Design review of a minibinder against a RelE/ParE family toxin

This site on a type II toxin-antitoxin RelE/ParE family toxin from Bacteroidota presents mixed chemistry. Aromatic and aliphatic side chains, which favor burial, lie close to a cluster of lysines, whose charged tips need water or an opposite charge. The structures and outcomes described here are all computational predictions, untested by experiment.

Target sequence: MEKRFEVVFLEQAIDFMSKVDKKAKAKIYYNLDKAKLGLDPKLFKKLTDDIWEFRTKYAGLQYRLFAFWDRTGKTETLVILTHGMVKKTDKVPKAEIEKAKQIRTEYFEQ

Starting binder, 81 residues: SLFVKLVMMAFEIMGLAWKYMAPDLSKKEKKKTWKKFLKGIKDFIKLFEKRKGELSKKKVKMLEDMLKEIRELGAEMKKMQ

Computed backbone of the complex, before any changes:
């Protein structure tokens, strides 16, 4: 199957992943690969406005990686990962969504 | 950047480990995934050792920690063989 997008990790997303347990990291990246092929659409969902989330459950924890689309390239569609969190409540905090929006704004201003 | 490239290589290797440990993977796909995992490690180490002098101490430490985690995942995969 052909990839639908490529994933790019921004520095705060790398920082988050560096602090995650090794098996959780492995599952998160595996799920990113599945989402790139469109194999499991529940793994990658629109959250609000221009912000999307990748979802992974491992060992009773719910991991979120926030992202946005970059379709400005001629040959490749990118999904840009802004940062991540371990979800502690039923809702993603508004502050995390606003952080992703700010990172997106800075990305496109470059 | 070199750092981001090495980080992405390391993440890809970890994803292969998870794929390998999946309960539904066929014997043929397990063999293929194991070969990709080993090749990924070899390629990572080659690039990292060749160019680690270009990286800060903090970045080198992070990549060394990731390699340690990858080796631990490899040991778990071997136990399943």
């Amino acid at each position: 199957m052909e990839k639908r997008f490529e994933v790019v990790f921004l520095e705060q997303a790398i920082d988050f992943m560096s602090k995650v347990d090794k098996k959780a990291k492995a599952k998160i990246y595996y799920n990113l690969d599945k989402a790139k092929l469109g194999l499991d659409p529940k793994l990658f969902k629109k959250l609000t406005d221009d912000i999307w989330e990748f979802r992974t459950k491992y060992a009773g924890l719910q991991y979120r990686l926030f992202a946005f689309w970059d379709r400005t390239g001629k040959t490749e569609t990118l999904v840009i990962l802004t940062h991540g969190m371990v979800k502690k409540t039923d809702k993603v905090p508004k502050a995390e969504i606003e952080k992703a929006k700010q990172i997106r704004t800075e990305y496109f201003e470059q | 950047s070199l750092f981001v490239k090495l980080v992405m290589m390391a993440f890809e290797i970890m994803g292969l480990a998870w794929k390998y440990m999946a309960p539904d993977l066929s014997k043929k796909e397990k063999k293929k995934t194991w070969k990709k995992f080993l090749k990924g490690i070899k390629d990572f180490i080659k690039l990292f050792e060749k160019r680690k002098g270009e990286l800060s101490k903090k970045k080198v430490k992070m990549l060394e920690d990731m390699l340690k985690e990858i080796r631990e995942l490899g040991a778990e995969m071997k136990k399943m063989q």

In the starting model, binder helix 1 covered target residues including F9, I14, A26, Y29 and Y30, while helix 3 faced target S18, K22, K23 and K25. Each variant was made from, and compared with, the best design so far, called the working design.

M62E, in helix 3, was predicted to impair binding. Methionine had rested against target S18, whereas glutamate found no lasting partner, perhaps because a carboxylate prefers to stay in water.

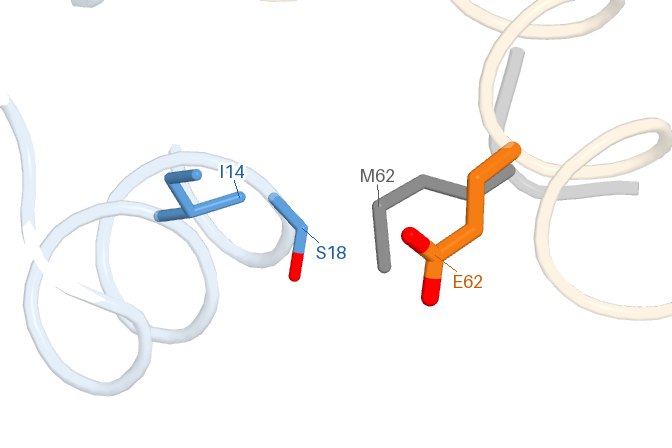
M62E near target I14 and S18, with the old side chain gray, the new one orange and target residues blue. Each close-up shows one of several predicted models, with close polar atoms joined by dashes; some don't hold up in repeat predictions, and the text doesn't count them.

With L73Q, further along that helix, predicted affinity fell sharply. Leucine had lain against target K22, and the variant could not be placed reliably. A lysine's hydrocarbon stem offers a nonpolar surface, which probably suited leucine better than a polar amide.

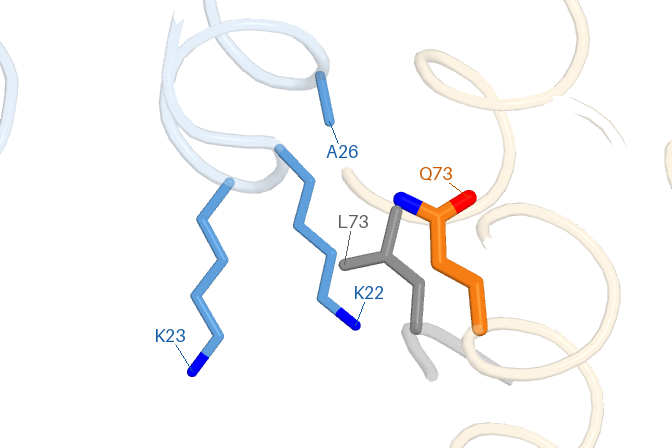
L73Q with target K22, K23 and A26.

W18Y, in helix 1, was predicted to be strongly deleterious. Tryptophan had spanned target A26, K27, Y30 and Y58, and with tyrosine no dependable binding arrangement emerged. A single ring may have been too small to cover that surface.

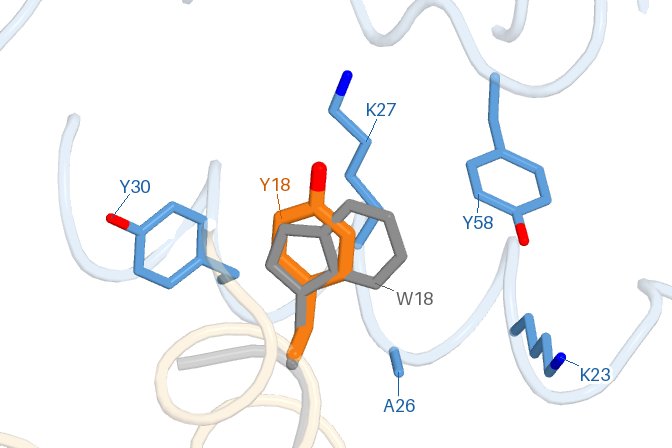
W18Y with target K23, A26, K27, Y30 and Y58.

The predicted effect of W18H was also strongly negative, again leaving the binder's placement uncertain. Histidine retains a ring nitrogen but is smaller and more polar, so both replacements suggested a need for the broad hydrophobic face of tryptophan.

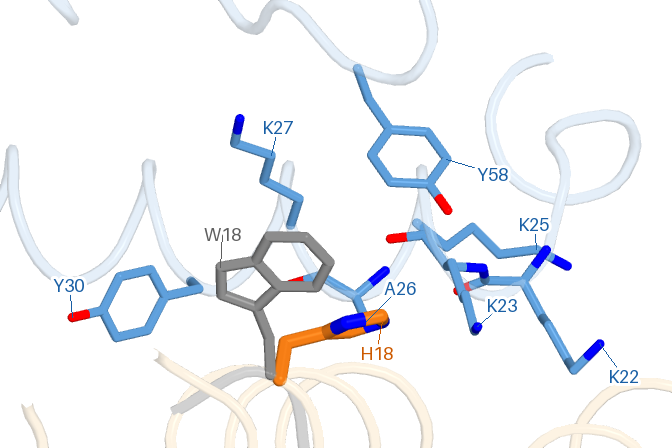
W18H laid onto the earlier design's pose, near target A26, K27, Y30 and Y58.

V4T and M8E, made together in helix 1, were predicted to improve binding greatly. Binder V4 had only grazed target I14, and threonine grazed both F9 and I14. Glutamate at position 8 kept methionine's packing against target F9 and added a hydrogen bond to that strand residue's backbone. This comparison could not divide the credit, and both substitutions entered the working design.

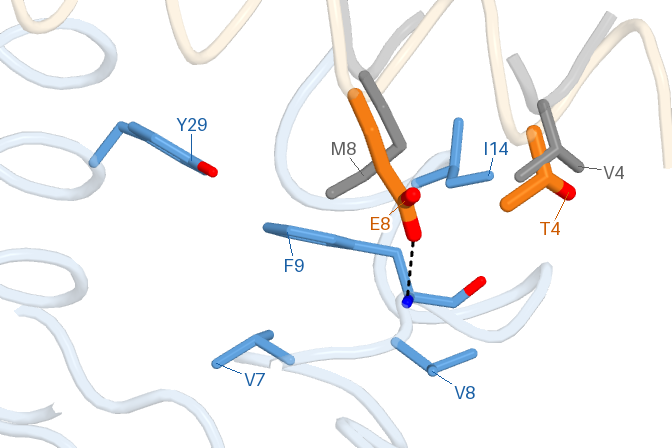
V4T and M8E with target V7, V8, F9, I14 and Y29.

Predicted affinity fell with E8M, which restored methionine while keeping binder T4. Methionine touched target F9 and Y29, but the backbone hydrogen bond was gone. Glutamate therefore appeared to contribute to the preceding gain, though not necessarily through that bond.

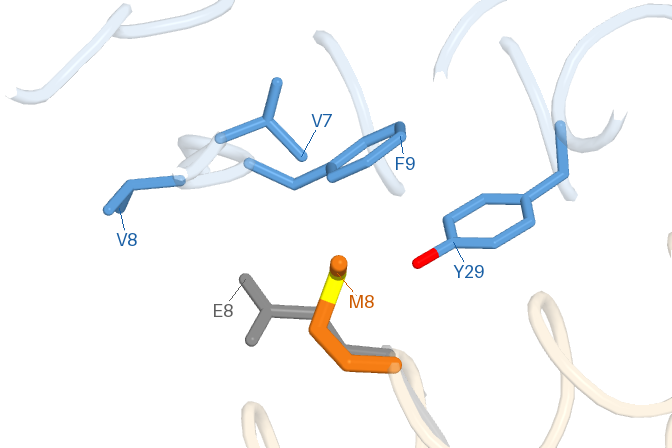
E8M with target V7, V8, F9 and Y29.

E69D, in helix 3, was predicted to be harmful. Aspartate preserved both the packing against target K22 and the salt bridge to K25, yet binder V7 lost target I14 and binder M62 lost target S18. Holding the same partners with a shorter side chain may have shifted the binder.

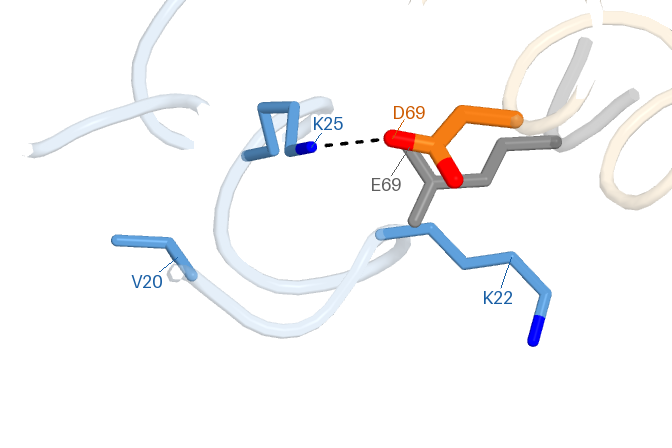
E69D with target V20, K22 and K25.

E8Y was predicted to impair binding severely. Like glutamate, tyrosine lay against target F9 and hydrogen-bonded to its backbone, and it also reached target V8. These contacts did not explain the loss.

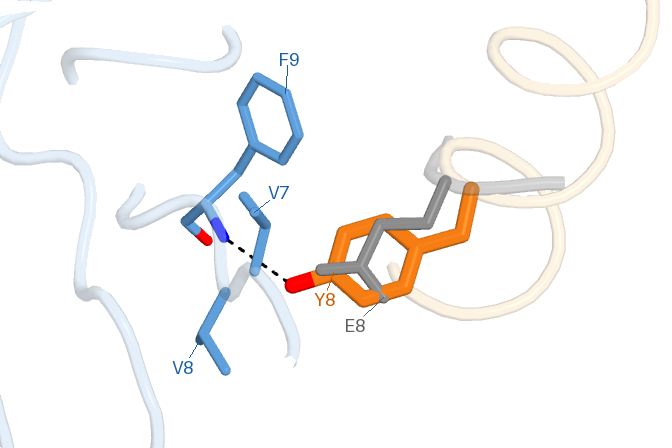
E8Y with target V7, V8 and F9.

For E12D, in helix 1, the predicted effect was large and negative. Glutamate had leaned on target Y29, whereas aspartate merely brushed target K3 and Y29 in a different binding arrangement. The shorter chain may have lacked the reach to lie along the ring.

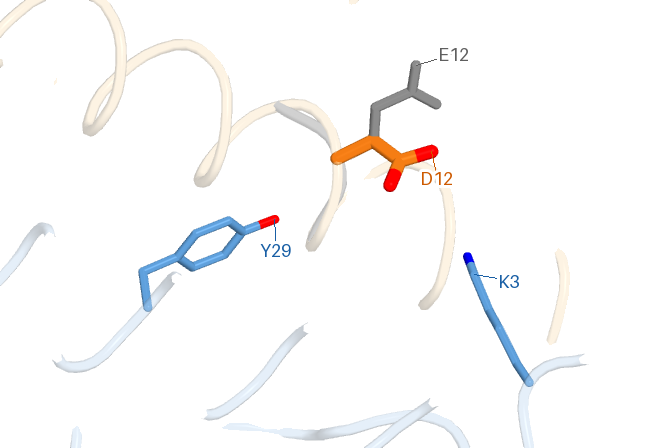
E12D with target K3 and Y29, the old binder laid onto the new pose.

F11I, its neighbor, was predicted to be deleterious. Isoleucine kept phenylalanine's contacts with target F9 and Y29 but missed M17. Binder V7 moved from target I14 to F9, and binder E12 and M62 lost their packing. Binder E8 gained a hydrogen bond to the backbone of target V7 but approached the like-charged E6. The larger, flat ring probably helped seat the whole helix.

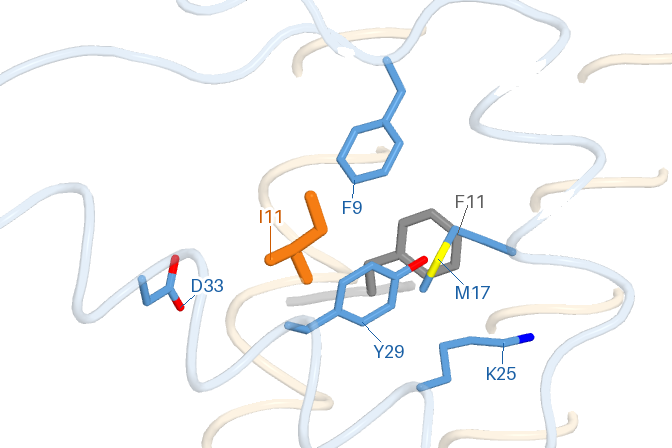
F11I with target F9, M17, K25, Y29 and D33.

With A22L, in the loop after helix 1, predicted affinity rose. Alanine had made no persistent contact, while leucine reached target Y30, plausibly burying more of that aromatic ring. The working design now carried V4T, M8E and A22L.

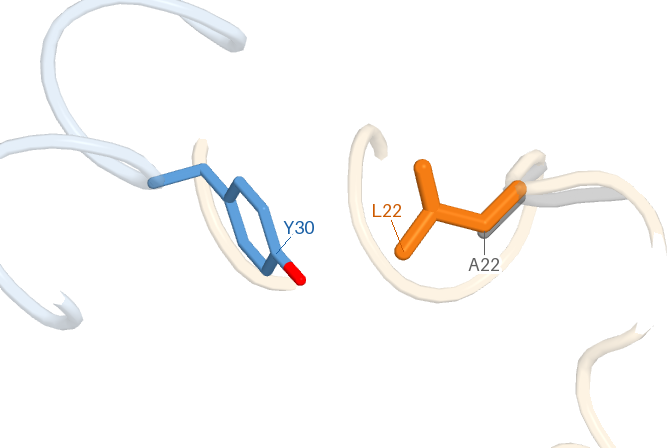
A22L with target Y30.

L2I and E12K together were predicted to be neutral and were not kept. Neither residue at binder position 2 engaged the target steadily, and lysine lay against target Y29 as glutamate had. Set beside E12D, this charge reversal suggested that length mattered more than charge at position 12.

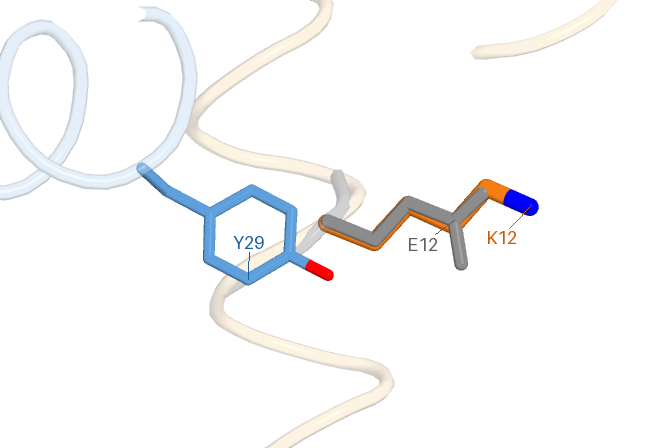
E12K with target Y29.

E8L left predicted affinity about unchanged, and glutamate stayed in the working design. Leucine gave up the backbone hydrogen bond and packed against target F9 and Y29, so that bond appeared dispensable. Nonpolar contact may have compensated, but methionine had touched the same residues and fared worse than glutamate, a difference the contacts left unexplained.

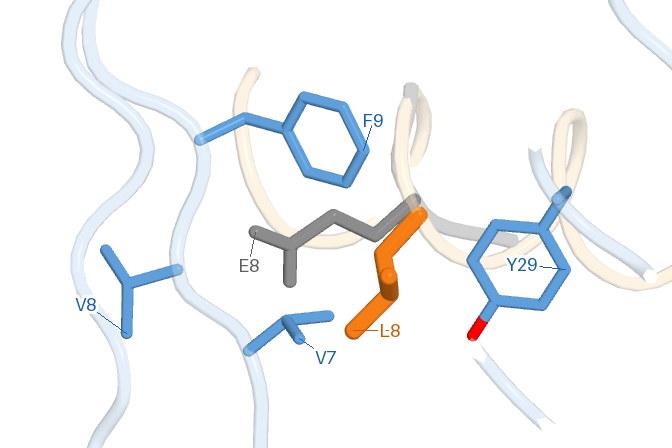
E8L with target V7, V8, F9 and Y29.

M62L and E69K, paired in helix 3, were predicted to be very harmful. The binder sat differently, with position 62 moving from target S18 to Y107. Position 69 left target K22 and K25 to touch I14 and form salt bridges with E11 and D15. Repulsion from the target's lysines was a plausible cause, although neither substitution was tried alone.

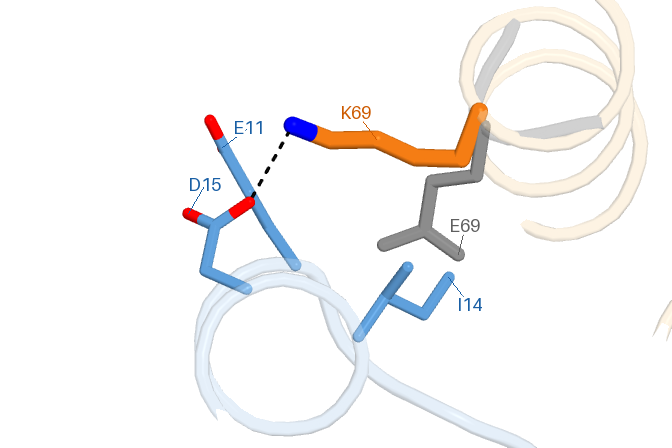
E69K with target E11, I14 and D15, the old binder laid onto the new pose.

Combining G15L with M62G made predicted affinity fall steeply, and no reliable complex emerged. Binder G15, in helix 1, had skimmed target A26, Y29 and Y30, where leucine may not have fitted. Glycine at position 62 removed the side chain that met target S18 and may have loosened helix 3. Either change could have been responsible.

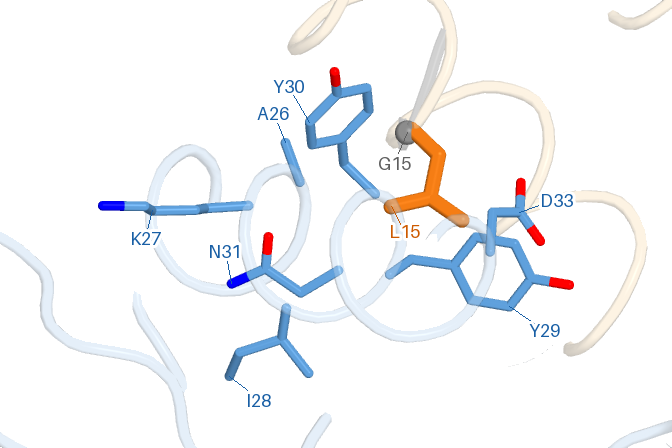
G15L laid onto the earlier design's pose, near target A26, Y29 and Y30.

E72W, in helix 3, had a strongly negative predicted effect. Tryptophan lay against target K22 and K23 but could not replace glutamate's salt bridge to K22. Binder L73 also lost target K22, and binder E76 lost its salt bridge to target K23, suggesting that the bulky ring disrupted its neighbors.

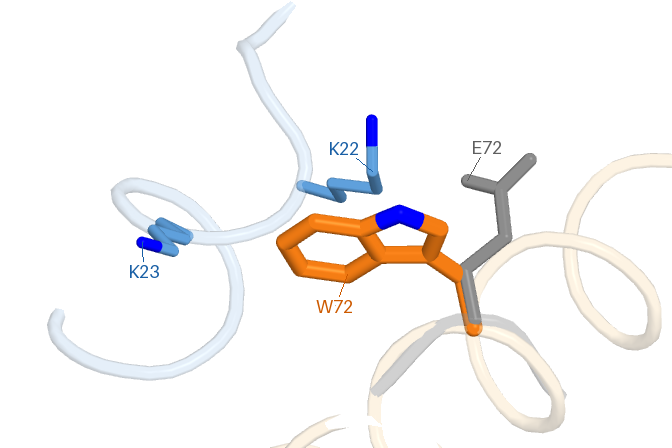
E72W with target K22 and K23.

M66F, also in helix 3, was predicted to be beneficial. Methionine had made no consistent contact, whereas phenylalanine settled against target S18, alongside binder M62. The stiffer ring may have filled that space more steadily, and it joined the working design.

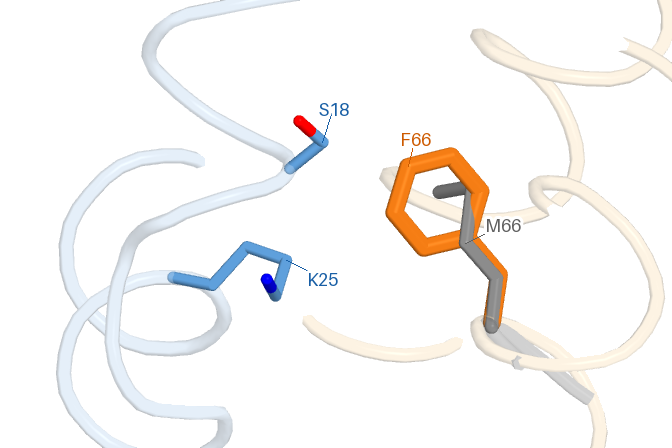
M66F with target S18 and K25.

The best design overall thus carried V4T, M8E, A22L and M66F. Its interface was modelled with confidence, and its predicted binding was far better than that of the start.

Final binder: SLFTKLVEMAFEIMGLAWKYMLPDLSKKEKKKTWKKFLKGIKDFIKLFEKRKGELSKKKVKMLEDFLKEIRELGAEMKKMQ

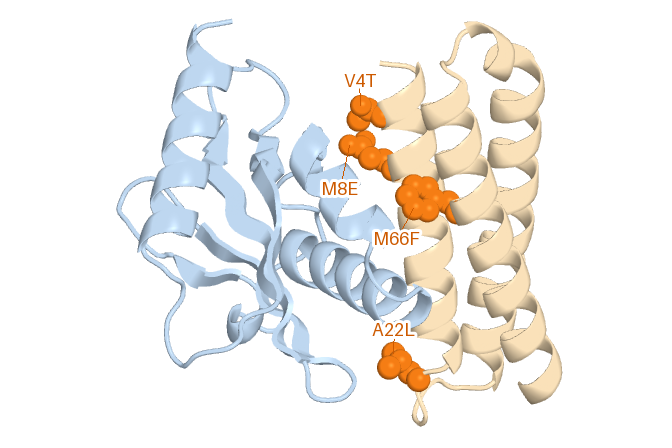
The final complex, with the target pale blue, the binder pale orange and side chains that differ from the start as orange spheres.

Against this target, the predictions favored large aromatics on binder helix 1, with F11 across target F9, M17 and Y29, and W18 across target A26, K27, Y30 and Y58. Binder F3, V7 and M14 supplied surrounding nonpolar contact, and a loop leucine at position 22 extended it over target Y30. Position 8 did best with glutamate or leucine against target F9, in designs carrying T4, while position 12 appeared to need a long side chain of either charge against target Y29.

On helix 3, the favored pattern was hydrophobic M62 and F66 against target S18, L73 against target K22, and glutamates at 69, 72 and 76 paired with target K25, K22 and K23, respectively. The predictions argued against smaller side chains at binder positions 11 and 18, aspartate at 12 or 69, methionine or tyrosine at 8, polar replacements at 62 or 73, and tryptophan at 72. Bulk at 15 and positive charge at 69 also looked unfavorable, though that evidence came only from paired substitutions.